Reading a minibinder interface on a competence transcription factor

The surface this binder covers is a stretch of helices and loops where leucines and tyrosines lie among lysines and polar amides. It belongs to a genetic competence transcription factor from Haploplasma axanthum, possibly a single domain of it. Every structure here is a model of target and binder together, and every binding outcome is computed from such models, not measured.

Target sequence: MYNQTNTTISLISIRTIKSFSFFQDMEYIVNNEYGSLVYLRKKQIQIKERSLYVINHICKLKLTSLKSYSTGIKLTLDYKYNIPILLNHYLYLCPLGNMQNYETIWVNYKEISNIRLDNEKMILCFYSGNEISIEKNFSFWKQLENKILKIEKYLEKIK

Starting binder, 88 residues: MNKFIEKIKESKEFFDFLNFVLEEDLPEEETTKKAKEFFKKHKKFFGISMDTEEDEEKQVKLFFEVVSIYEVSLSKEELFEELEEVLN

Predicted structure:
């Protein structure tokens, strides 16, 4: 098993979490055999729903949805797939690959302090000191950052 | 059109192709070419025509609609419900 802290984590339904501020210091989310595990700066929350459902719930707390946001991006920008979701300047929910892949990790871009390469893998470093290794290369990361920049530029234009 | 949706449910190869498109995020022109190749290869299975340019363009347009729905679907049940609404 992973997570060397061995913290006992309560199994929670995402439907009981009704405050957007709960996710303000979210670092990343991964699927596991119990649902999905949300990593906040100082604690971990085991949620019984899969990550994509959790992401959609967070969107709904900001009065949007994964579908509505994706539709809006496709209408206004020429991006197609795996679109970062910029909810406020503290929370940029980014899928690290195909959203339909069980193994895809979602990260909060705003909690990442640094990235580095280790062999052919990227290490994402969070402001908390937590780190994760992802099986993506620098080209993937640059494409993700370009998507974020274009969305930021659009949002600034329509302000 | 219901038969197309039923064939999608049965096709691991189609879902593998959907996931390939989402993972690779290729330019639209390359994705269109690969979609045409896929549907030409599997036209008998899906019960579709790829004989004319119009047939090809219609099938590619349909394919992109399916990809867009699939990308953000929370479950296969949701996917197929939405496909029924769009494709009937």
């Amino acid at each position: 098993m992973y997570n060397q802290t061995n913290t006992t984590i309560s199994l929670i339904s995402i439907r009981t979490i009704k405050s957007f501020s709960f996710f303000q210091d979210m670092e990343y989310i991964v699927n596991n055999e119990y649902g999905s595990l949300v990593y906040l700066r100082k604690k971990q929350i085991q949620i019984k729903e899969r990550s994509l459902y959790v992401i959609n719930h967070i969107c709904k707390l900001k009065l949007t949805s994964l579908k509505s946001y994706s539709t809006g991006i496709k209408l206004t920008l020429d991006y197609k797939y795996n679109i970062p979701i910029l909810l406020n300047h503290y929370l940029y929910l980014c899928p690290l690959g195909n959203m339909q892949n069980y193994e895809t990790i979602w990260v909060n871009y705003k909690e990442i302090s640094n990235i580095r390469l280790d062999n052919e893998k990227m290490i994402l470093c969070f402001y908390s000191g937590n780190e994760i290794s992802i099986e993506k290369n620098f080209s993937f990361w640059k494409q993700l950052e370009n998507k974020i920049l274009k969305i930021e530029k659009y949002l600034e234009k329509i302000k | 059109m219901n038969k197309f949706i039923e064939k999608i449910k049965e096709s691991k190869e189609f879902f593998d192709f959907l996931n390939f498109v989402l993972e690779e995020d290729l330019p639209e022109e390359e994705t269109t070419k690969k979609a045409k190749e896929f549907f030409k290869k599997h036209k008998k299975f899906f019960g579709i025509s790829m004989d004319t340019e119009e047939d090809e363009e219609k099938q590619v347009k349909l394919f992109f609609e399916v990809v867009s729905i699939y990308e953000v679907s929370l479950s296969k049940e949701e996917l197929f419900e939405e496909l029924e609404e769009v494709l009937n």

All mutations are in the binder. Each mutant is built on the best design so far and compared with it.

1. What does N19H+L26Q do, when Asn19 hydrogen-bonds to target Asn98 and loop residue Leu26 has no steady partner? Prediction: computed affinity decreases. His19 keeps the bond and adds packing on target Gln100, while Gln26 stays unengaged, so the contacts do not explain the loss.

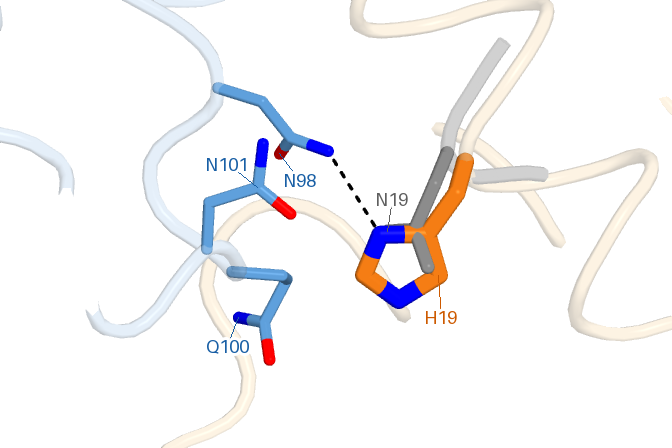
N19H beside target Asn98, Gln100 and Asn101, with the old side chain gray, the new one orange and target residues blue. Only one of the repeated predictions is pictured each time, with dashes for its possible hydrogen bonds; the text follows the consensus of the predictions, so the two can differ.

2. Leu22 packs on target Tyr81 and Asn98, its backbone bonding to Asn82, and Leu74 lies against target Leu52, Tyr53 and Asn56. What follows from L22A+L74V? Prediction: modeled affinity decreases sharply, and the binder cannot be placed reliably. Shortening both leucines probably removes nonpolar packing at two separate patches.

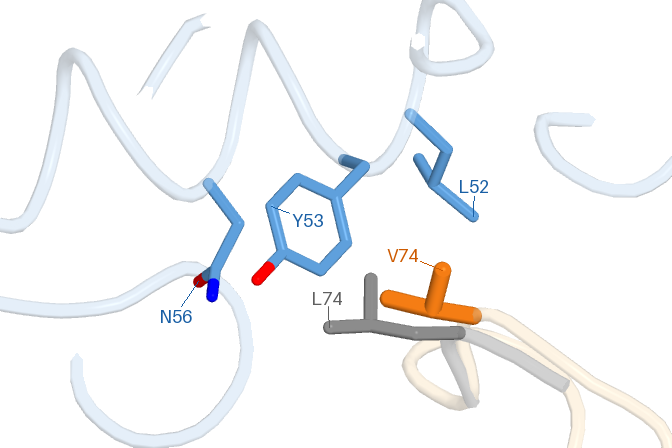
L74V, overlaid on the earlier pose, with target Leu52, Tyr53 and Asn56.

3. How does D25Y+V72F fare? Asp25 rests on target Tyr81 and pairs with Lys147; Val72 meets target Leu66 and Lys67. Prediction: the pair is expected to diminish binding greatly. Tyr25 reaches target Asn82, Phe140, Gln143 and Leu144, and Phe72 touches Leu66, Ser70 and Met99. The added contact may not repay the lost salt bridge and the bulk of two rings.

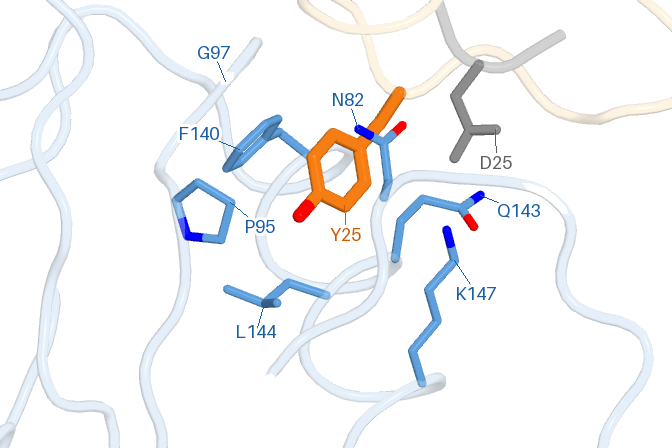
D25Y with target Asn82, Phe140, Gln143, Leu144 and Lys147.

4. What about L22Y+E28I+Y70E+E71D? Leu22 sits on target Tyr81 and Asn98, Glu28 grazes target Lys80, and Tyr70 holds target Gln100. Glu71, in helix 4, engages target Lys74, Tyr81, Asn82 and Gln100. Prediction: a large decrease in computed affinity, with no dependable binding geometry. Asp71 may be too short for those partners, though any of the four mutations could contribute.

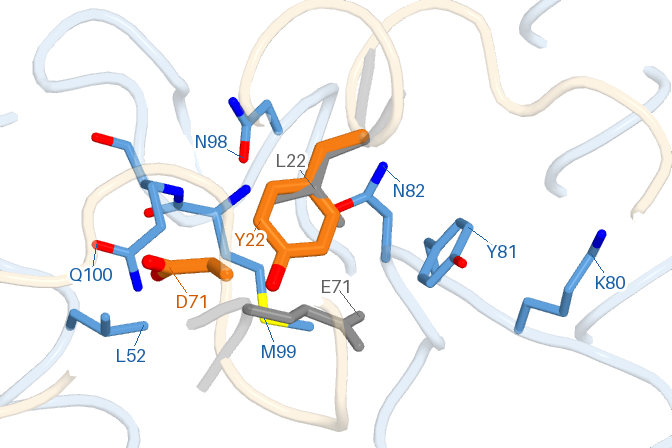
E71D and L22Y, overlaid on the earlier pose, near target Tyr81, Asn82, Asn98 and Gln100.

5. Phe64 brushes target Tyr81, and Glu82, in helix 5, forms a salt bridge with target Lys67. Where does F64M+E82K lead? Prediction: modeled affinity is essentially unchanged, and the starting design stays. Met64 remains peripheral, while Lys82 puts like charges close together. The salt bridge seems dispensable, perhaps because water screens it.

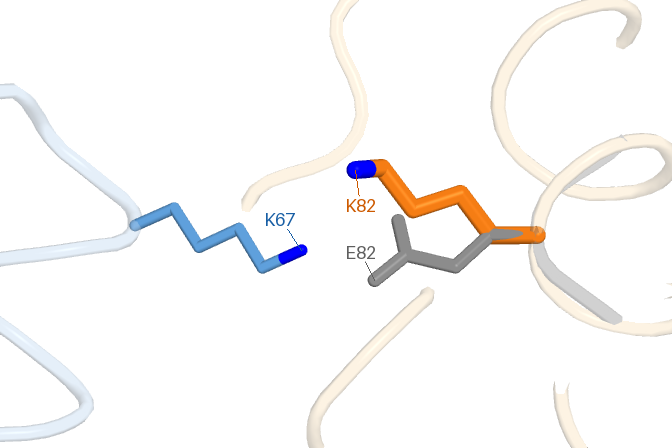
E82K next to target Lys67.

6. What happens with E23D+L62K? Glu23, in helix 2, bonds to the backbone of target Asn98 and pairs with Lys136; Leu62 has no lasting target contact. Prediction: computed affinity increases, and both mutations are carried forward. Asp23 gives up the salt bridge but hydrogen-bonds to target Asn98. The shorter acid may fit better there, although Lys62, still unengaged, could help indirectly.

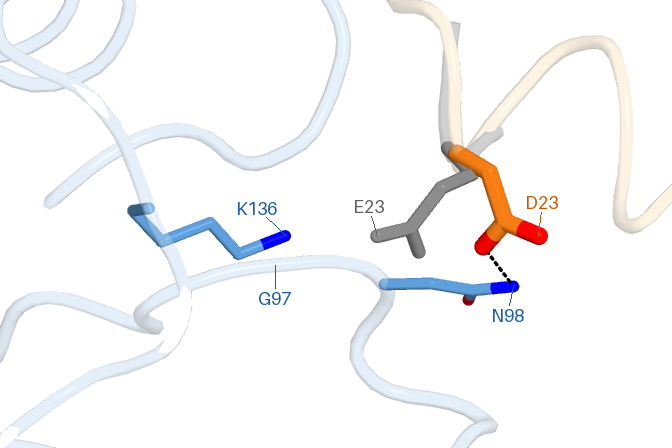
E23D with target Gly97, Asn98 and Lys136.

7. Val21 and Leu22 pack on target Tyr81, Val72 now only skims the target around Leu66 and Met99, and the Ser73 backbone bonds to target Gln100. What comes of V21R+L22K+V72I+S73V? Prediction: these are expected to diminish binding severely, leaving the complex uncertain. Two positive charges replace nonpolar contacts on a lysine-rich face, one plausible cause.

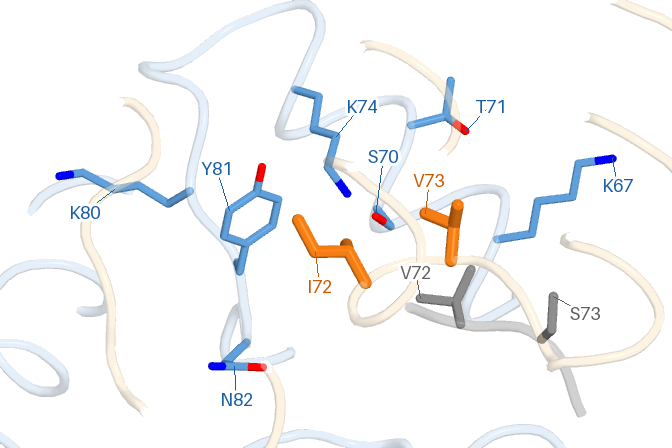
V72I and S73V, overlaid on the earlier pose, near target Lys67, Ser70 and Lys74.

8. And D25N+T31A+E71Q+E82D? Asp25 engages target Tyr81, Gln143 and Lys147, and Thr31 grazes that tyrosine. Glu71 pairs with target Lys74 and contacts Tyr81, Asn82 and Gln100, while Glu82 pairs with target Lys67. Prediction: this set is predicted to boost binding and joins the best design so far. Gln71 bonds to the backbones of target Lys80 and Asn82, packs on Tyr81 and Met99, and retains Gln100. Asn25 bonds to target Asn82 and Gln143 and packs on Phe140. Ala31 and Asp82 keep their predecessors' contacts. Amides can donate as well as accept hydrogen bonds, which may suit these loops, but no mutation is tested alone.

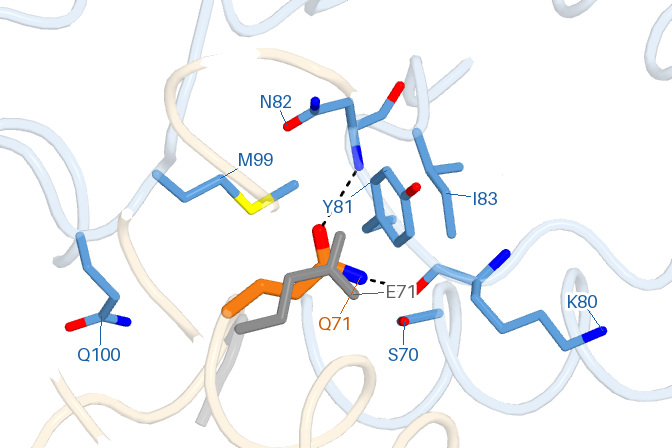
E71Q with target Lys80, Tyr81, Asn82, Met99 and Gln100.

9. What is the effect of D23S+E28Q+F64I+E65Y? Asp23 bonds to target Asn98, Glu28 pairs with target Lys80 near Asp78, Phe64 packs on target Lys80 and Tyr81, and Glu65 pairs with target Lys74. Prediction: modeled affinity decreases steeply, and no trustworthy arrangement emerges. Removing three acids, two of them in salt bridges, probably weakens the match to a positive surface.

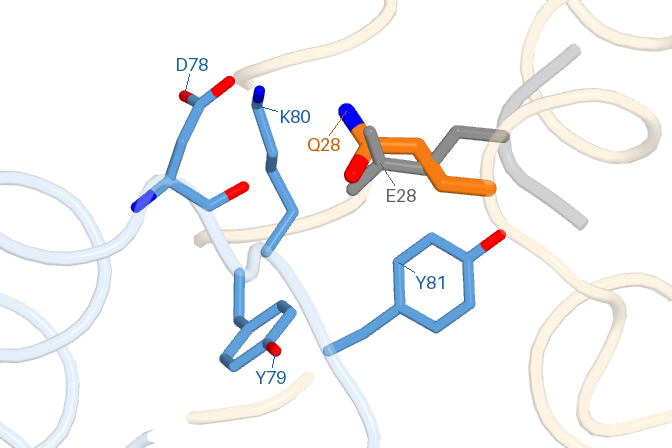
E28Q, overlaid on the earlier pose, with target Asp78, Tyr79, Lys80 and Tyr81.

10. Ser49 and Gln59 lack steady partners, Ser68 lightly touches target Lys74 and Lys80, and Asp82 pairs with target Lys67. How does S49D+Q59E+S68A+D82E compare? Prediction: computed affinity decreases greatly. Glu82 keeps the salt bridge and the other three positions contact the target much as before. Val72 slips off target Met99, but the contacts hardly account for so large a loss.

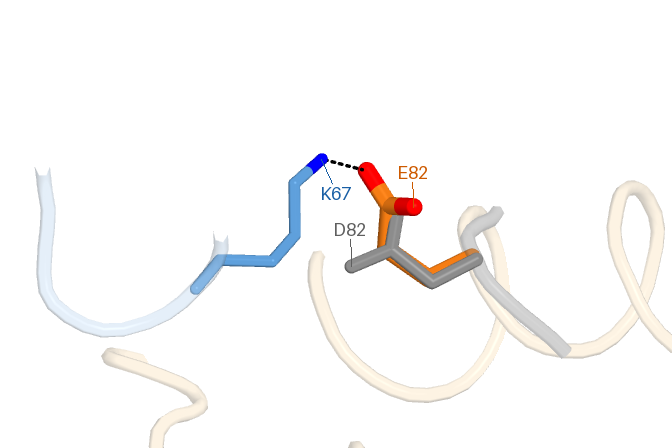
D82E next to target Lys67.

11. What does D23L+V72S bring, with Asp23 bonded to target Asn98 and Val72 packed on target Leu66 and Met99? Prediction: it is expected to diminish binding. Leu23 bonds only through its backbone, to target Lys136, and Ser72 touches target Lys67 instead. Gln71 also loses its bonds to target Lys80 and Gln100. Each site plausibly receives the opposite of the polarity it prefers.

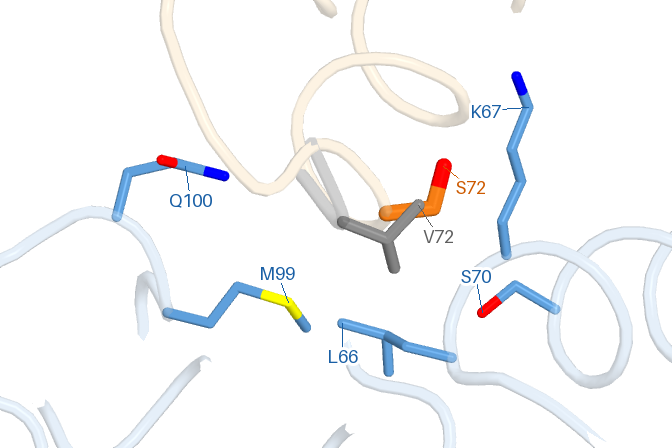
V72S with target Leu66, Lys67, Ser70 and Met99.

12. Asp23 bonds to target Asn98, and the Leu26 backbone now bonds to target Tyr81. What of D23F+L26I? Prediction: modeled affinity decreases sharply, with the binder's position unresolved. Phenylalanine cannot supply a side-chain hydrogen bond, and isoleucine, branched near the backbone, may reshape the loop.

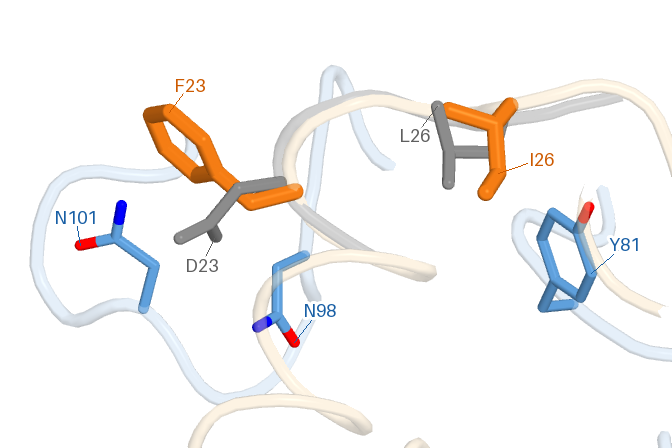
D23F and L26I with target Tyr81, Asn98 and Asn101.

13. How does P27F+V72L turn out? Loop residue Pro27 grazes target Tyr81, and Val72 sits on target Leu66 and Met99. Prediction: a decrease in computed affinity. Phe27 reaches target Gln143, while Leu72 exchanges target Met99 for Lys67. Leucine may fit less well than valine, or the loop may miss proline's rigidity.

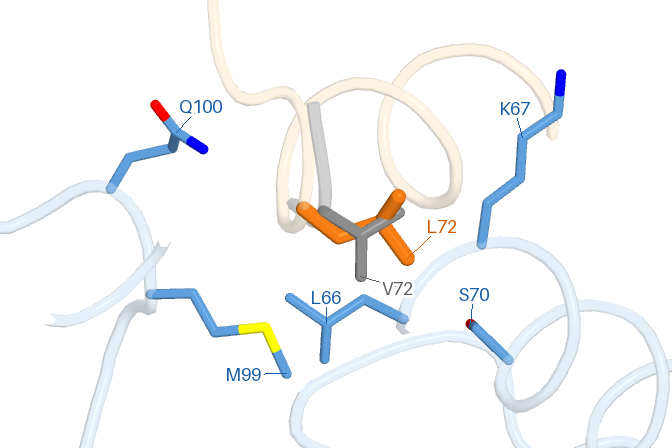
V72L with target Leu66, Lys67, Ser70 and Met99.

14. Ile5, in helix 1, makes no steady target contact, and Val67, in helix 4, packs on target Tyr81. What does I5V+V67I change? Prediction: modeled affinity increases, and both mutations are kept. Ile67 stays on the tyrosine, and neighboring Ser68 gains a hydrogen bond to target Lys74 and packing on Lys80. One extra carbon may fill the space better, though the unengaged Val5 could also matter.

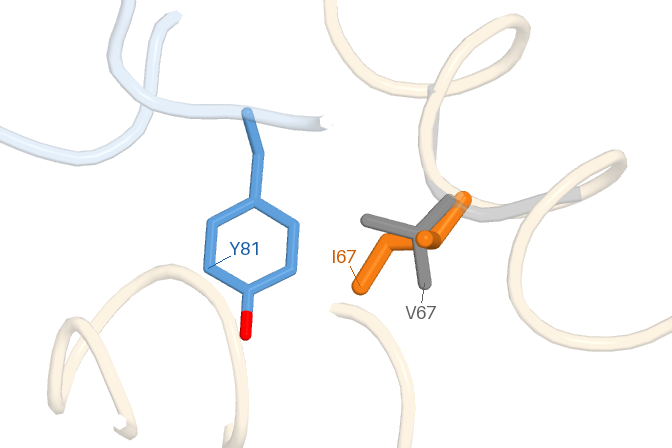
V67I against target Tyr81.

15. What results from L26I+Q71N? The Leu26 backbone bonds to target Tyr81, and Gln71 ties together target Lys80, Tyr81, Asn82, Met99 and Gln100. Prediction: the pair is expected to diminish binding heavily, and the model finds no convincing placement. Asparagine keeps the amide but may lack the reach. L26I also appears in mutant 12, so it could share the blame.

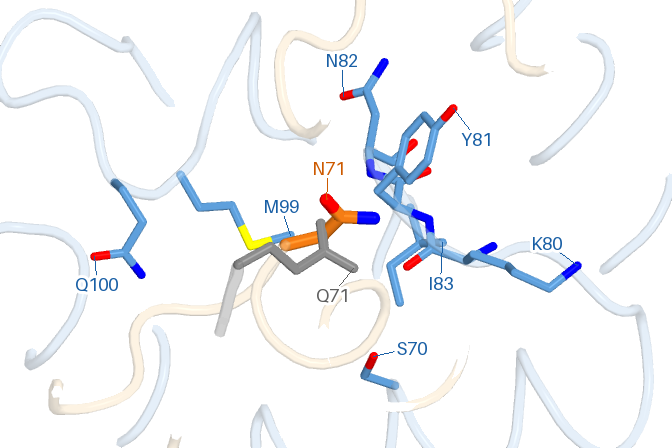
Q71N, overlaid on the earlier pose, with target Lys80, Tyr81, Asn82 and Met99.

16. Leu22 packs on target Tyr81 and Asn98, Pro27 brushes the same tyrosine, Glu65 pairs with target Lys74, and Ser68 contacts target Lys74 and Lys80. Where does L22V+P27I+E65F+S68R land? Prediction: computed affinity decreases greatly. Val22 keeps its packing partners and Ile27 stays marginal, but Phe65 loses contact, and Arg68 bonds to target Thr71 while lying against Lys74. Trading a salt bridge for a nearby positive charge probably hurts, and Asp23, Asn25 and Gln71 each lose a hydrogen bond.

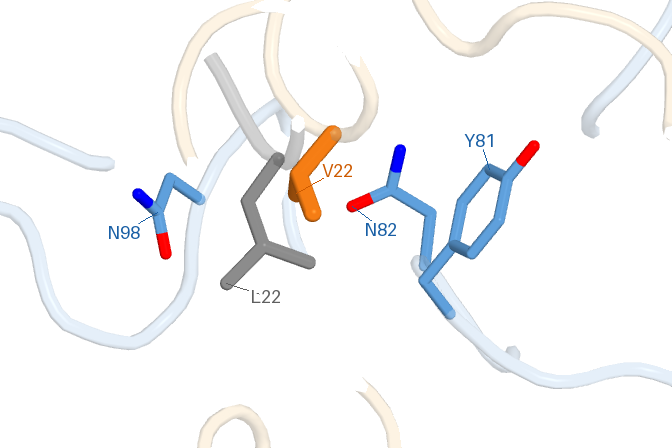
L22V with target Tyr81, Asn82 and Asn98.

17. What follows N19L+V21Y+D23L+V72D? Asn19 and Asp23 both bond to target Asn98, Val21 packs on target Tyr81, and Val72 meets target Leu66, Ser70 and Met99. Prediction: a steep decrease in modeled affinity, without a credible complex. Leucines cannot replace those side-chain hydrogen bonds, and burying aspartate against nonpolar residues is likely costly.

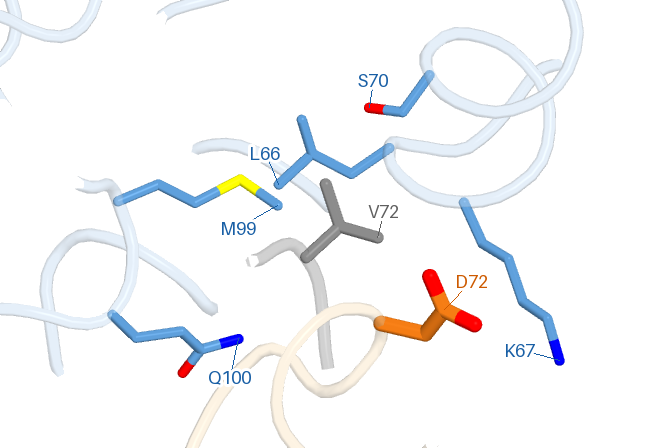
V72D with target Leu66, Lys67, Ser70 and Met99.

18. Ile67 rests on target Tyr81, and Gln71 bonds to the backbones of target Lys80 and Asn82. What does I67F+Q71M do? Prediction: it is expected to diminish binding greatly, leaving the binder's placement in doubt. Methionine offers length without the amide, and phenylalanine may crowd the tyrosine.

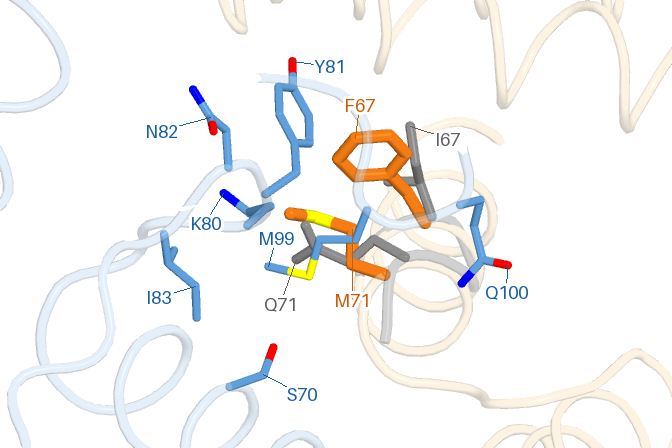
Q71M and I67F, overlaid on the earlier pose, with target Lys80, Tyr81, Asn82 and Met99.

The best design overall is mutant 14, carrying I5V+E23D+D25N+T31A+L62K+V67I+E71Q+E82D. Its predicted affinity is far higher than that of the start, and its interface is modeled with confidence.

Final binder: MNKFVEKIKESKEFFDFLNFVLDENLPEEEATKKAKEFFKKHKKFFGISMDTEEDEEKQVKKFFEVISIYQVSLSKEELFEDLEEVLN

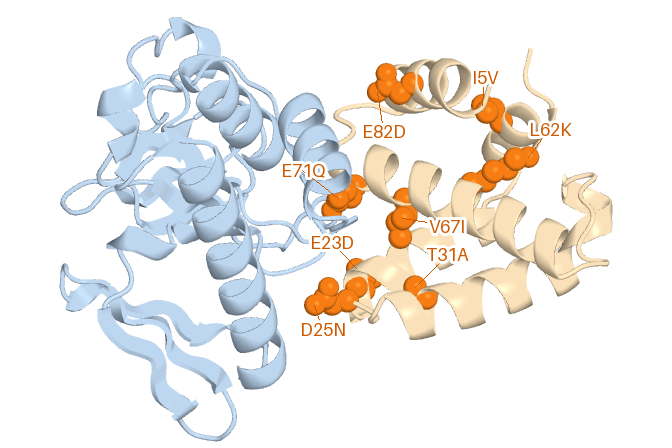
The whole final complex, with the target pale blue, the binder pale orange and side chains that differ from the start as orange spheres.

What does this target want from a binder? The predictions favor nonpolar packing around target Tyr81, supplied by binder Val21, Leu22, Phe64 and Ile67. They favor a compact valine at binder position 72, against target Leu66 and Met99, and retain Leu74 on target Leu52 and Tyr53.

The favored polar contacts come from the binder's Gln71, long enough to reach the target's loop backbone, Asn25 beside target Asn82 and Gln143, and Asn19 and Asp23 at target Asn98. Binder positions 26, 70 and 73 add hydrogen bonds through their backbones. The acids Glu28 and Glu65 complement target Lys80 and Lys74, whereas the charge at binder position 82 appears less important.

The predictions argue against replacing binder Leu22, Leu26 or Val72, shortening Gln71 or removing its polar tip, putting nonpolar residues at position 23, and adding positive charge near target Lys74 or Tyr81. Because every mutant combines mutations, these preferences remain inferences.